Q: What is the target?

A: It is the bacterial damage-inducible protein DinB, or possibly one domain of it. The site in question combines helices, loops and a little strand, with a mixture of aromatic, aliphatic, polar and charged side chains.

Q: Here is the target sequence: MISLELLAKHMAWANQEIYKEIKKLDPEVLNYYVVDREWTVRTIMVHIVTASYLYSQRLQEKPFSKIEFDIEDTNLIDNLLSALESIDRDLIEQVYKDDKEVTFETSKGERSEKISVILSMMIFHATEHRAQIVAALDKNDERSINLDEYSIFGYLRENS

And here is the starting design, a 70-residue minibinder: NEEDEKDEAAFRALFASLGLTSPLAQAAFVAKQMDAIEADPASKGDPRAQRLYDKLFKMAKLVQNELIDR

Here is the predicted structure of the unmutated complex.
Amino acid sequence: MISLELLAKHMAWANQEIYKEIKKLDPEVLNYYVVDREWTVRTIMVHIVTASYLYSQRLQEKPFSKIEFDIEDTNLIDNLLSALESIDRDLIEQVYKDDKEVTFETSKGERSEKISVILSMMIFHATEHRAQIVAALDKNDERSINLDEYSIFGYLRENS
Amino acid sequence: NEEDEKDEAAFRALFASLGLTSPLAQAAFVAKQMDAIEADPASKGDPRAQRLYDKLFKMAKLVQNELIDR
């Protein structure tokens, strides 16, 4: 059976590396967006972390506990990087468990899913939103971040 | 229930009155109110503060779970 281990480790690495590169840029890039002015780079970066946290709680079968970031904090990216470090470590640990079902509350009621399904949803969610971030940067002529460098092959090249 | 639905509607009306249109802004607002109650020593052991906290907790769960769909 093919494991999710590579995908989960890639996600943790790609999130960290892209956020570190964004931190090097002019802070104004955090205001960039593609279409919806409410979905700025800043908002998407917070959203990836918030969603990863909620998925982590689901996988650990923890009761709901809120997460929130001060979007006006000049240290926002560092706070997000710190949160990702612990959240992604907890998520990677779930790869090595038996693929049992966990039950959790959604906005549309109670749902039960296998650990592998929840991990997969989180991996795809972060991947799609990382692409959205880079699209917003590209649209505004900030092209220093090349998504090809953050692929699975990019991960293997950096971590072999 | 009906009480949970009434509370949700009241929060949705409050979000609108405050101009909180994005799901992320709504989640941040609710979480900040919970933090304020947690930080206020006068709230400890106060049944009214606990009832408000419970409503905020339910609303935070609803709004943050809605965010996952984005």

What is known about how they meet?

A: Every structure and binding effect here is computed, not measured. The starting design has no reliable placement on the target.

Q: Is the first candidate, with the binder swap p.Ile68Phe, a gain or a loss for binding?

A: A predicted loss. An aromatic ring replaces a branched side chain in the binder's third helix, but neither version docks convincingly, so contacts cannot explain the result.

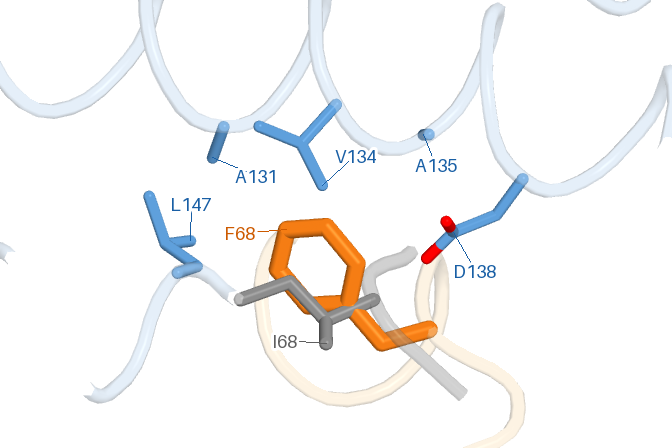
The p.Ile68Phe swap, with the old side chain gray, the new one orange, and target residues including Val134, Asp138 and Leu147 blue. In every panel, a dashed line is a polar contact in that particular model; only those that persist from model to model count as bonds in the text.

Q: True or false: p.Ile68Tyr would cost the binder some binding.

A: True, binding is predicted to fall. This ring carries a hydroxyl, but the placement remains uncertain, and so does the cause.

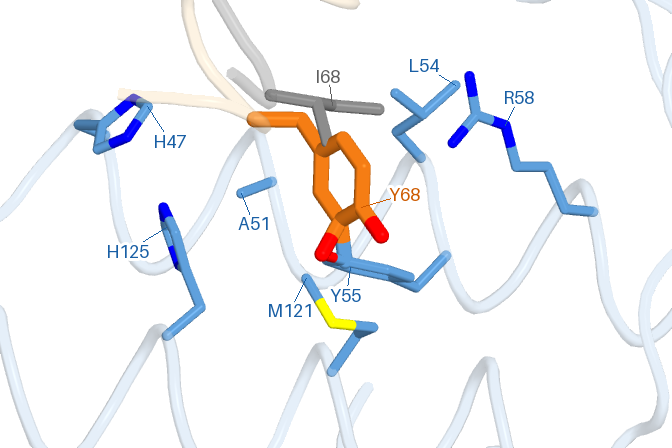
The p.Ile68Tyr swap, with target residues including Ala51, Leu54 and Tyr55.

Q: Does p.Gln64Leu make it bind better?

A: No, it is modelled to bind worse. Trading an amide for a hydrophobic group in the third helix still gives no dependable interface to interpret.

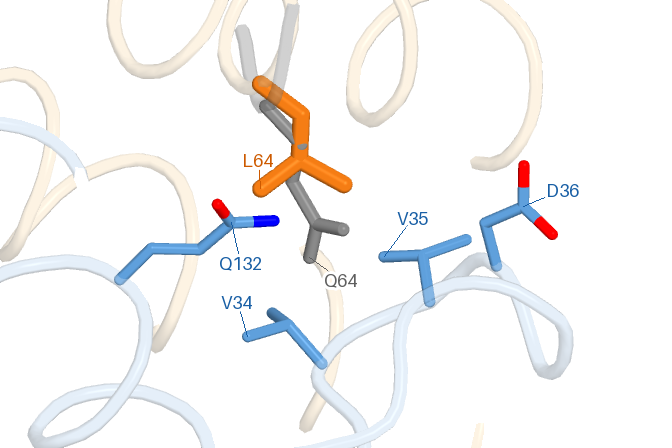
The p.Gln64Leu swap, with target Val34, Val35, Asp36 and Gln132.

Q: Does p.Asp35Tyr lose or gain affinity relative to the running best?

A: It loses predicted affinity. The second helix gives up a negative charge for a ring, with no trustworthy contacts before or after. The start remains the running best.

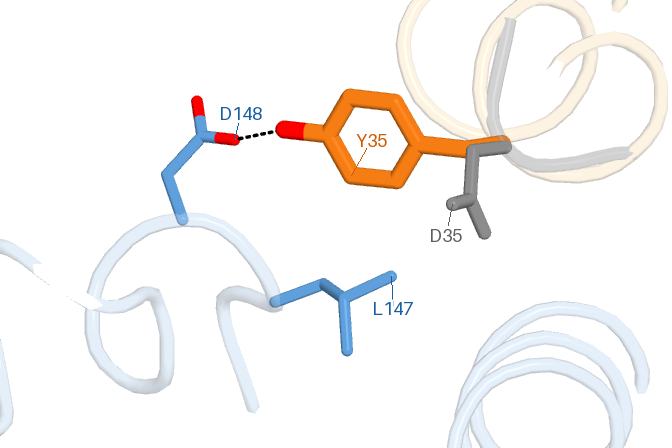
The p.Asp35Tyr swap, with target Leu147 and Asp148.

Q: Does p.Lys61Gln/p.Asn65Tyr/p.Asp69Glu bind less well than the running best?

A: No, it is predicted to bind better, and it now has a credible placement. Along the binder's third helix, Gln61 rests against target Phe64, Tyr65 lies against target Leu54, Arg58, Phe64, Glu105, Thr106 and Ser107, and Glu69 hydrogen-bonds to target Ser107.

The large ring plausibly fills space that asparagine could not, and glutamate reaches farther than aspartate, but the swaps arrive together, so none earns the credit alone. All three are carried forward.

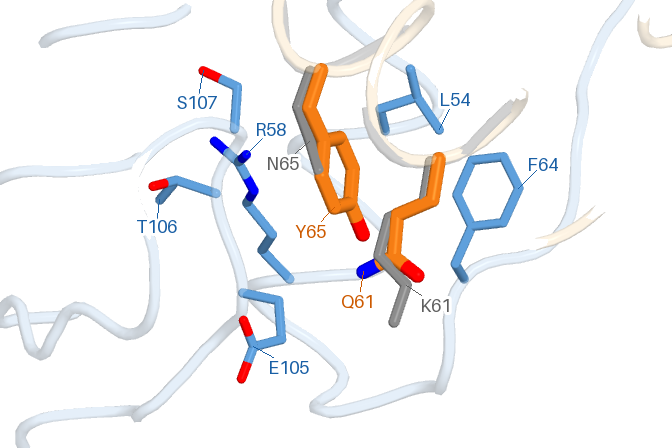
The p.Asn65Tyr and p.Lys61Gln swaps, with target residues including Arg58, Phe64 and Ser107.

Q: How would binding shift if the binder took back its lysine, with p.Gln61Lys?

A: It would probably stay about level, by the prediction. Lysine keeps the contact with target Phe64 and adds a salt bridge to target Glu105, whose benefit may be offset by the cost of shedding water. This suggests the previous gain owes more to the other two swaps. Gln61 stays in the binder.

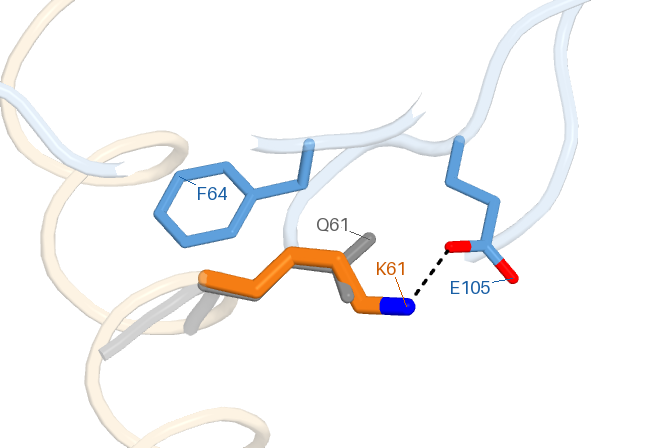
The p.Gln61Lys swap, with target Phe64 and Glu105.

Q: Is p.Met34Glu a gain or a loss, in your view?

A: A predicted gain, and it becomes the running best. In the second helix, methionine leans on target Lys66, whereas glutamate forms a salt bridge with it, apparently outweighing the like charge of nearby target Glu68.

Other shifts may contribute. Binder Leu24 and Phe57 gain contacts with target Glu38 and Lys66, respectively. Meanwhile, binder Ala31 loses its packing against target Glu68, binder Ala60 against target Phe64, and binder Asp35 gives up its salt bridge to target Lys66.

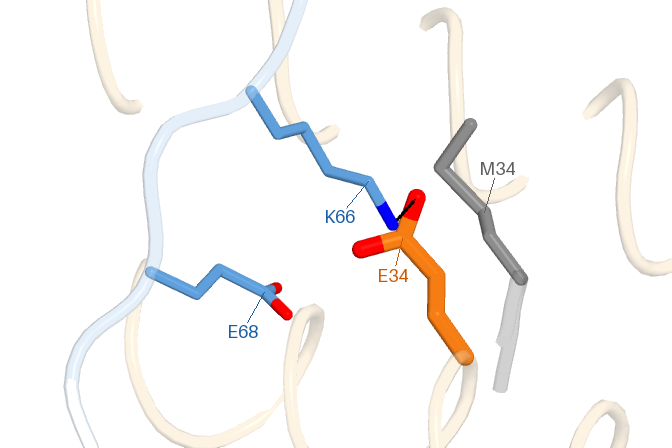
The p.Met34Glu swap, with target Lys66 and Glu68.

Q: True or false: p.Leu62Phe would cost some binding.

A: True, and the computed loss is large. Leucine in the third helix touches target Ser107, while phenylalanine finds no lasting partner, and binder Tyr65 loses contact with target Arg58. The ring may be too bulky here, disturbing its neighbours.

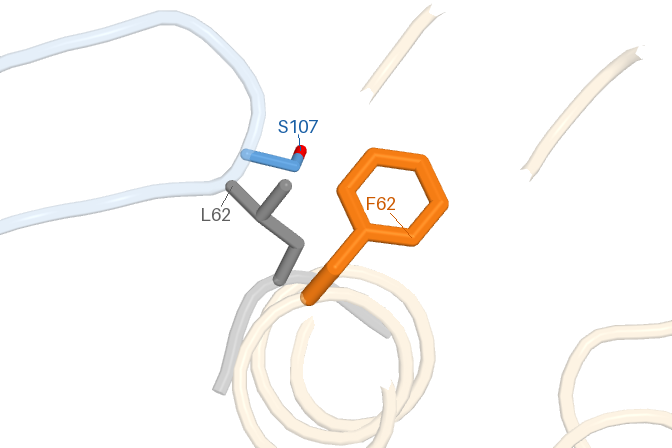
The p.Leu62Phe swap, with target Ser107.

Q: Does p.Gln61Ile improve binding?

A: No, predicted binding is far worse. Glutamine sits against target Phe64, but with isoleucine the binder has no reliable placement. Since lysine is tolerated, the position may need a long, flexible side chain rather than one branched near the backbone.

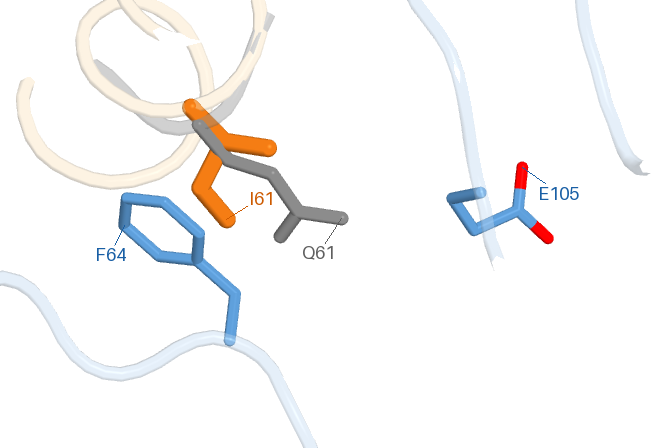
The p.Gln61Ile swap, with target Phe64 and Glu105.

Q: Does the p.Leu24Gly candidate lose or gain affinity?

A: It is expected to lose affinity. Leucine in the second helix nestles against target Glu38, Trp39 and Thr43. Glycine holds none of these contacts, and its flexibility may also loosen the helix.

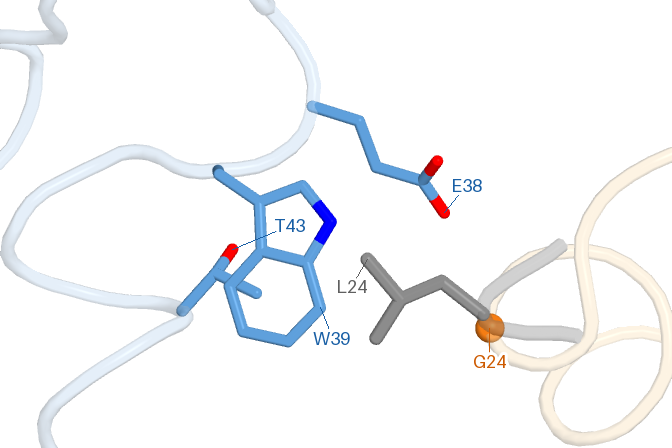
The p.Leu24Gly swap, with target Glu38, Trp39 and Thr43.

Q: Does p.Glu69Ser bind less well than the running best?

A: Yes, far less well in the prediction. In the running best, binder Glu69 forms a salt bridge with target Arg58, touches target Thr106, and hydrogen-bonds to both the backbone and side chain of target Ser107. With serine, the docking becomes uncertain, probably because a short, neutral side chain cannot sustain that network.

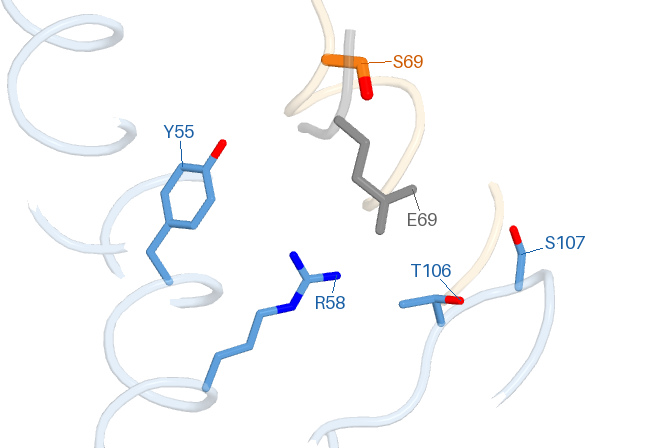
The p.Glu69Ser swap, with target Tyr55, Arg58, Thr106 and Ser107.

Q: How would binding shift with p.Ser22Ala?

A: It is predicted to weaken sharply. Ser22, in a binder loop, hydrogen-bonds to target Glu38. Alanine lacks only the hydroxyl, yet the candidate has no convincing placement, suggesting that this small group helps anchor the binder.

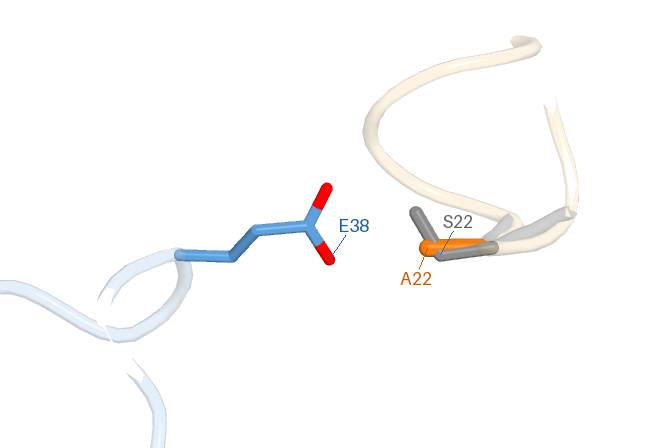
The p.Ser22Ala swap, with target Glu38.

Q: Is p.Ser22Glu a gain or a loss?

A: A large modelled loss. The hydrogen bond to target Glu38 disappears, and no stable contact replaces it. Like alanine, charged glutamate cannot donate that bond, and it may also be repelled by the target's acid.

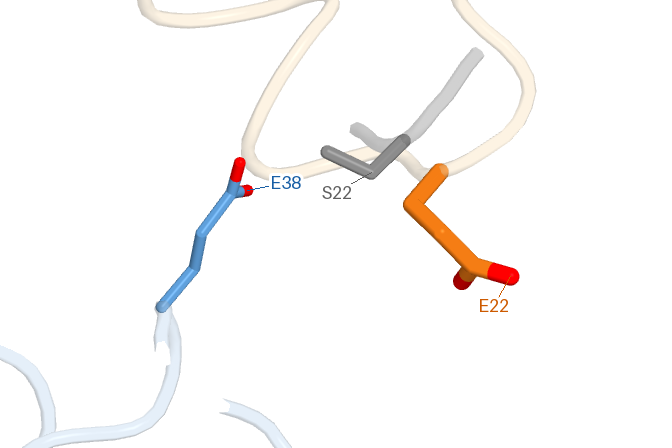
The p.Ser22Glu swap, with target Glu38.

Q: True or false: p.Leu24Pro would cost some binding.

A: True, predicted binding drops. Proline still meets target Trp39 and Thr43, but not target Glu38. Binder Ser22 also loses its hydrogen bond, and binder Tyr65 its contact with target Arg58. As with glycine, leucine's reach and helical preference are probably missed.

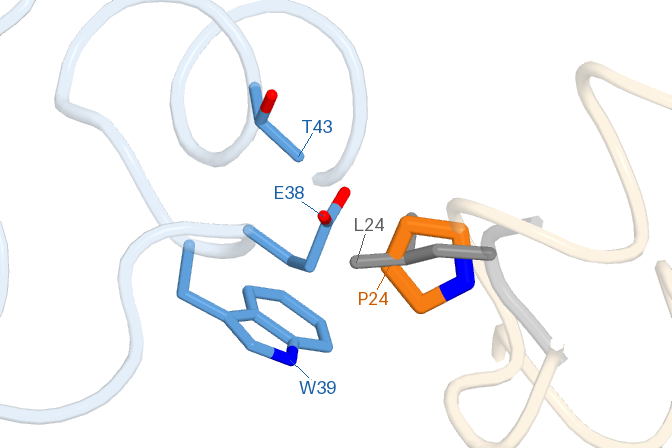
The p.Leu24Pro swap, with target Glu38, Trp39 and Thr43.

Q: Does p.Gln61Glu make it bind better?

A: No, it is computed to bind worse. Both side chains contact target Phe64 and their shapes are similar, so charge is the likely cause. Target Glu105, within reach of a lysine here, could repel an acid.

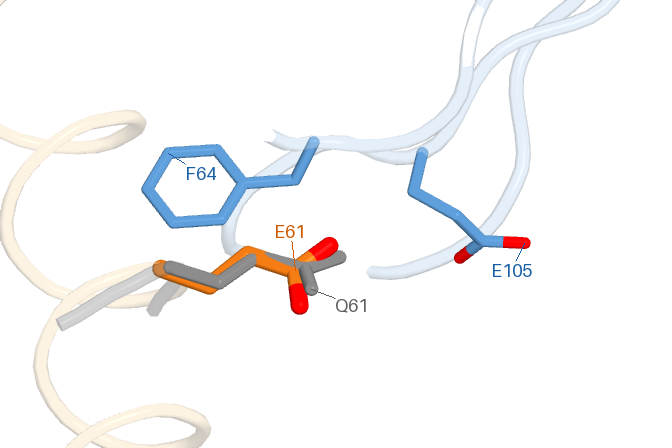
The p.Gln61Glu swap, with target Phe64 and Glu105.

Q: Does p.Glu69Pro lose or gain affinity?

A: It loses a great deal of predicted affinity, along with any dependable placement. Like serine, proline cannot reproduce glutamate's links to target Arg58 and Ser107, and it may distort the end of the third helix.

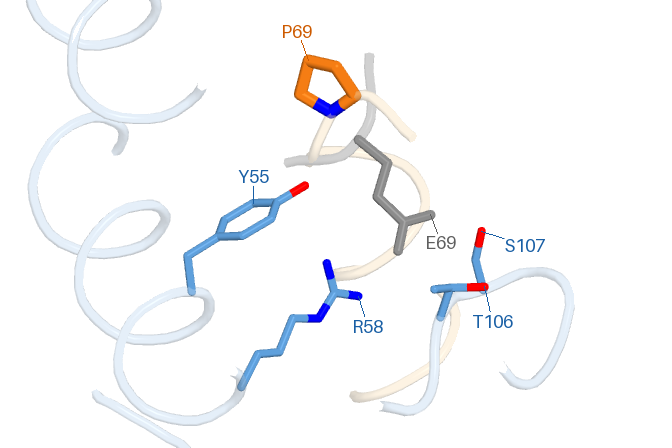
The p.Glu69Pro swap, with target Tyr55, Arg58, Thr106 and Ser107.

Q: Does p.Glu34Phe bind less well than the running best?

A: Yes, it is predicted to bind far less well. The acid that pairs with target Lys66 is gone, and the binder no longer docks reliably. Uncharged methionine does allow docking, so the rigid ring probably also fits poorly beside target Lys66 and Glu68.

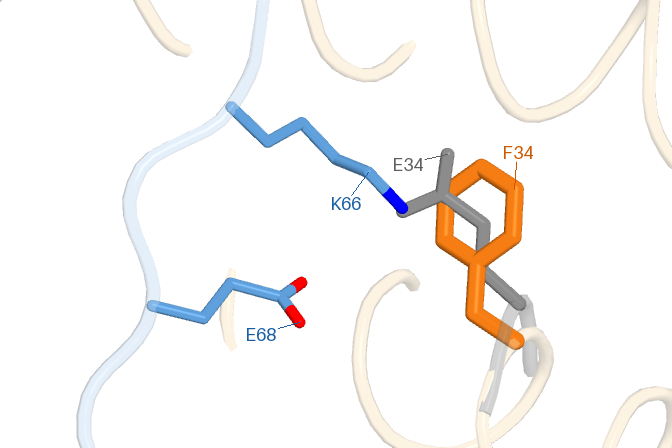
The p.Glu34Phe swap, with target Lys66 and Glu68.

Q: How would binding shift with p.Ala28Ser/p.Tyr65Phe/p.Ile68Val?

A: It is expected to weaken greatly, and the placement becomes uncertain. Beforehand, Ala28 in the binder's second helix has no consistent target contact, binder Tyr65 touches target Arg58, Phe64 and Glu105 through Ser107, and binder Ile68 fits against target Ala51, Leu54 and Tyr55. Losing tyrosine's hydroxyl, shortening isoleucine or weakening a helix with serine could each matter, but their effects cannot be separated.

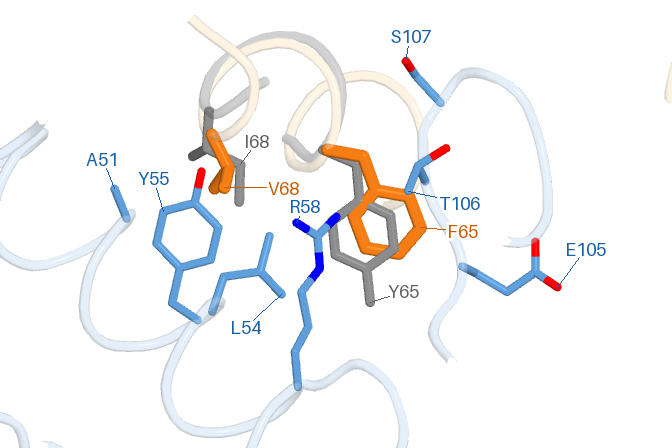
The p.Tyr65Phe and p.Ile68Val swaps, with target residues including Leu54, Tyr55, Arg58 and Glu105.

Q: Is p.Ala60Gln a gain or a loss?

A: A predicted gain, and the swap is kept. Alanine in the third helix only grazes target Phe64, while glutamine settles against it, presumably because the longer side chain covers more of the ring.

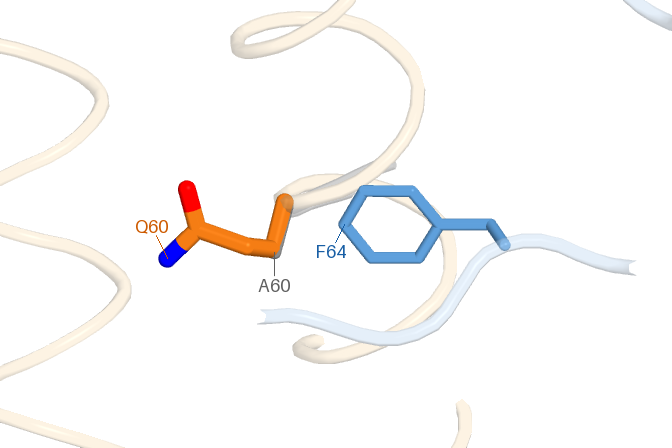
The p.Ala60Gln swap, with target Phe64.

Q: Which design comes out best overall?

A: The one carrying p.Met34Glu/p.Ala60Gln/p.Lys61Gln/p.Asn65Tyr/p.Asp69Glu. It is predicted to bind far better than the start, with a confidently modelled interface.

Its sequence is: NEEDEKDEAAFRALFASLGLTSPLAQAAFVAKQEDAIEADPASKGDPRAQRLYDKLFKMQQLVQYELIER

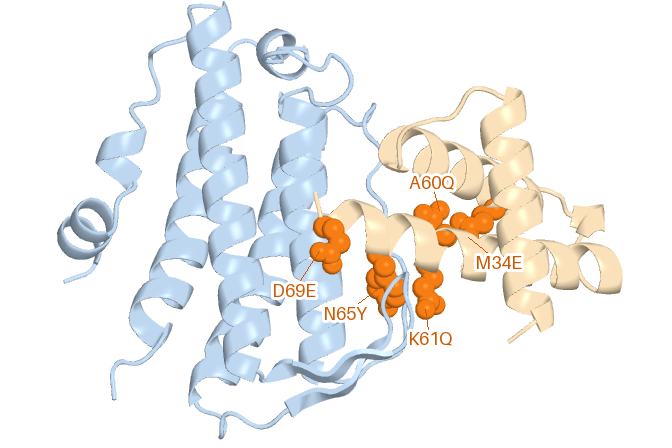
The whole final complex, with the target pale blue, the binder pale orange, and side chains that differ from the start as orange spheres.

Q: What does this target want from a binder?

A: The predictions favor an interface carried mainly by the binder's third helix. Its Phe57, Gln60, Gln61, Gln64 and Tyr65 gather around target Phe64, with glutamine preferred to alanine at 60 and either glutamine or lysine suiting 61. Binder Leu62 meets target Ser107, and a long acid is favored at binder position 69, although its links to target Arg58 and Ser107 are not among the final model's contacts. Binder Leu67 lies against target Trp39 and His47, and binder Ile68 against target Ala51, Leu54 and Tyr55, though no candidate isolates their contributions to this interface, or that of Tyr65.

Elsewhere on the binder, they favor a small hydrogen-bond donor at 22 for target Glu38, leucine at 24 beside target Trp39, and glutamate at 34 for target Lys66.

They disfavor phenylalanine at binder positions 34 and 62, isoleucine or glutamate at 61, glycine or proline at 24, and removing the hydroxyl at 22 or the acid at 69.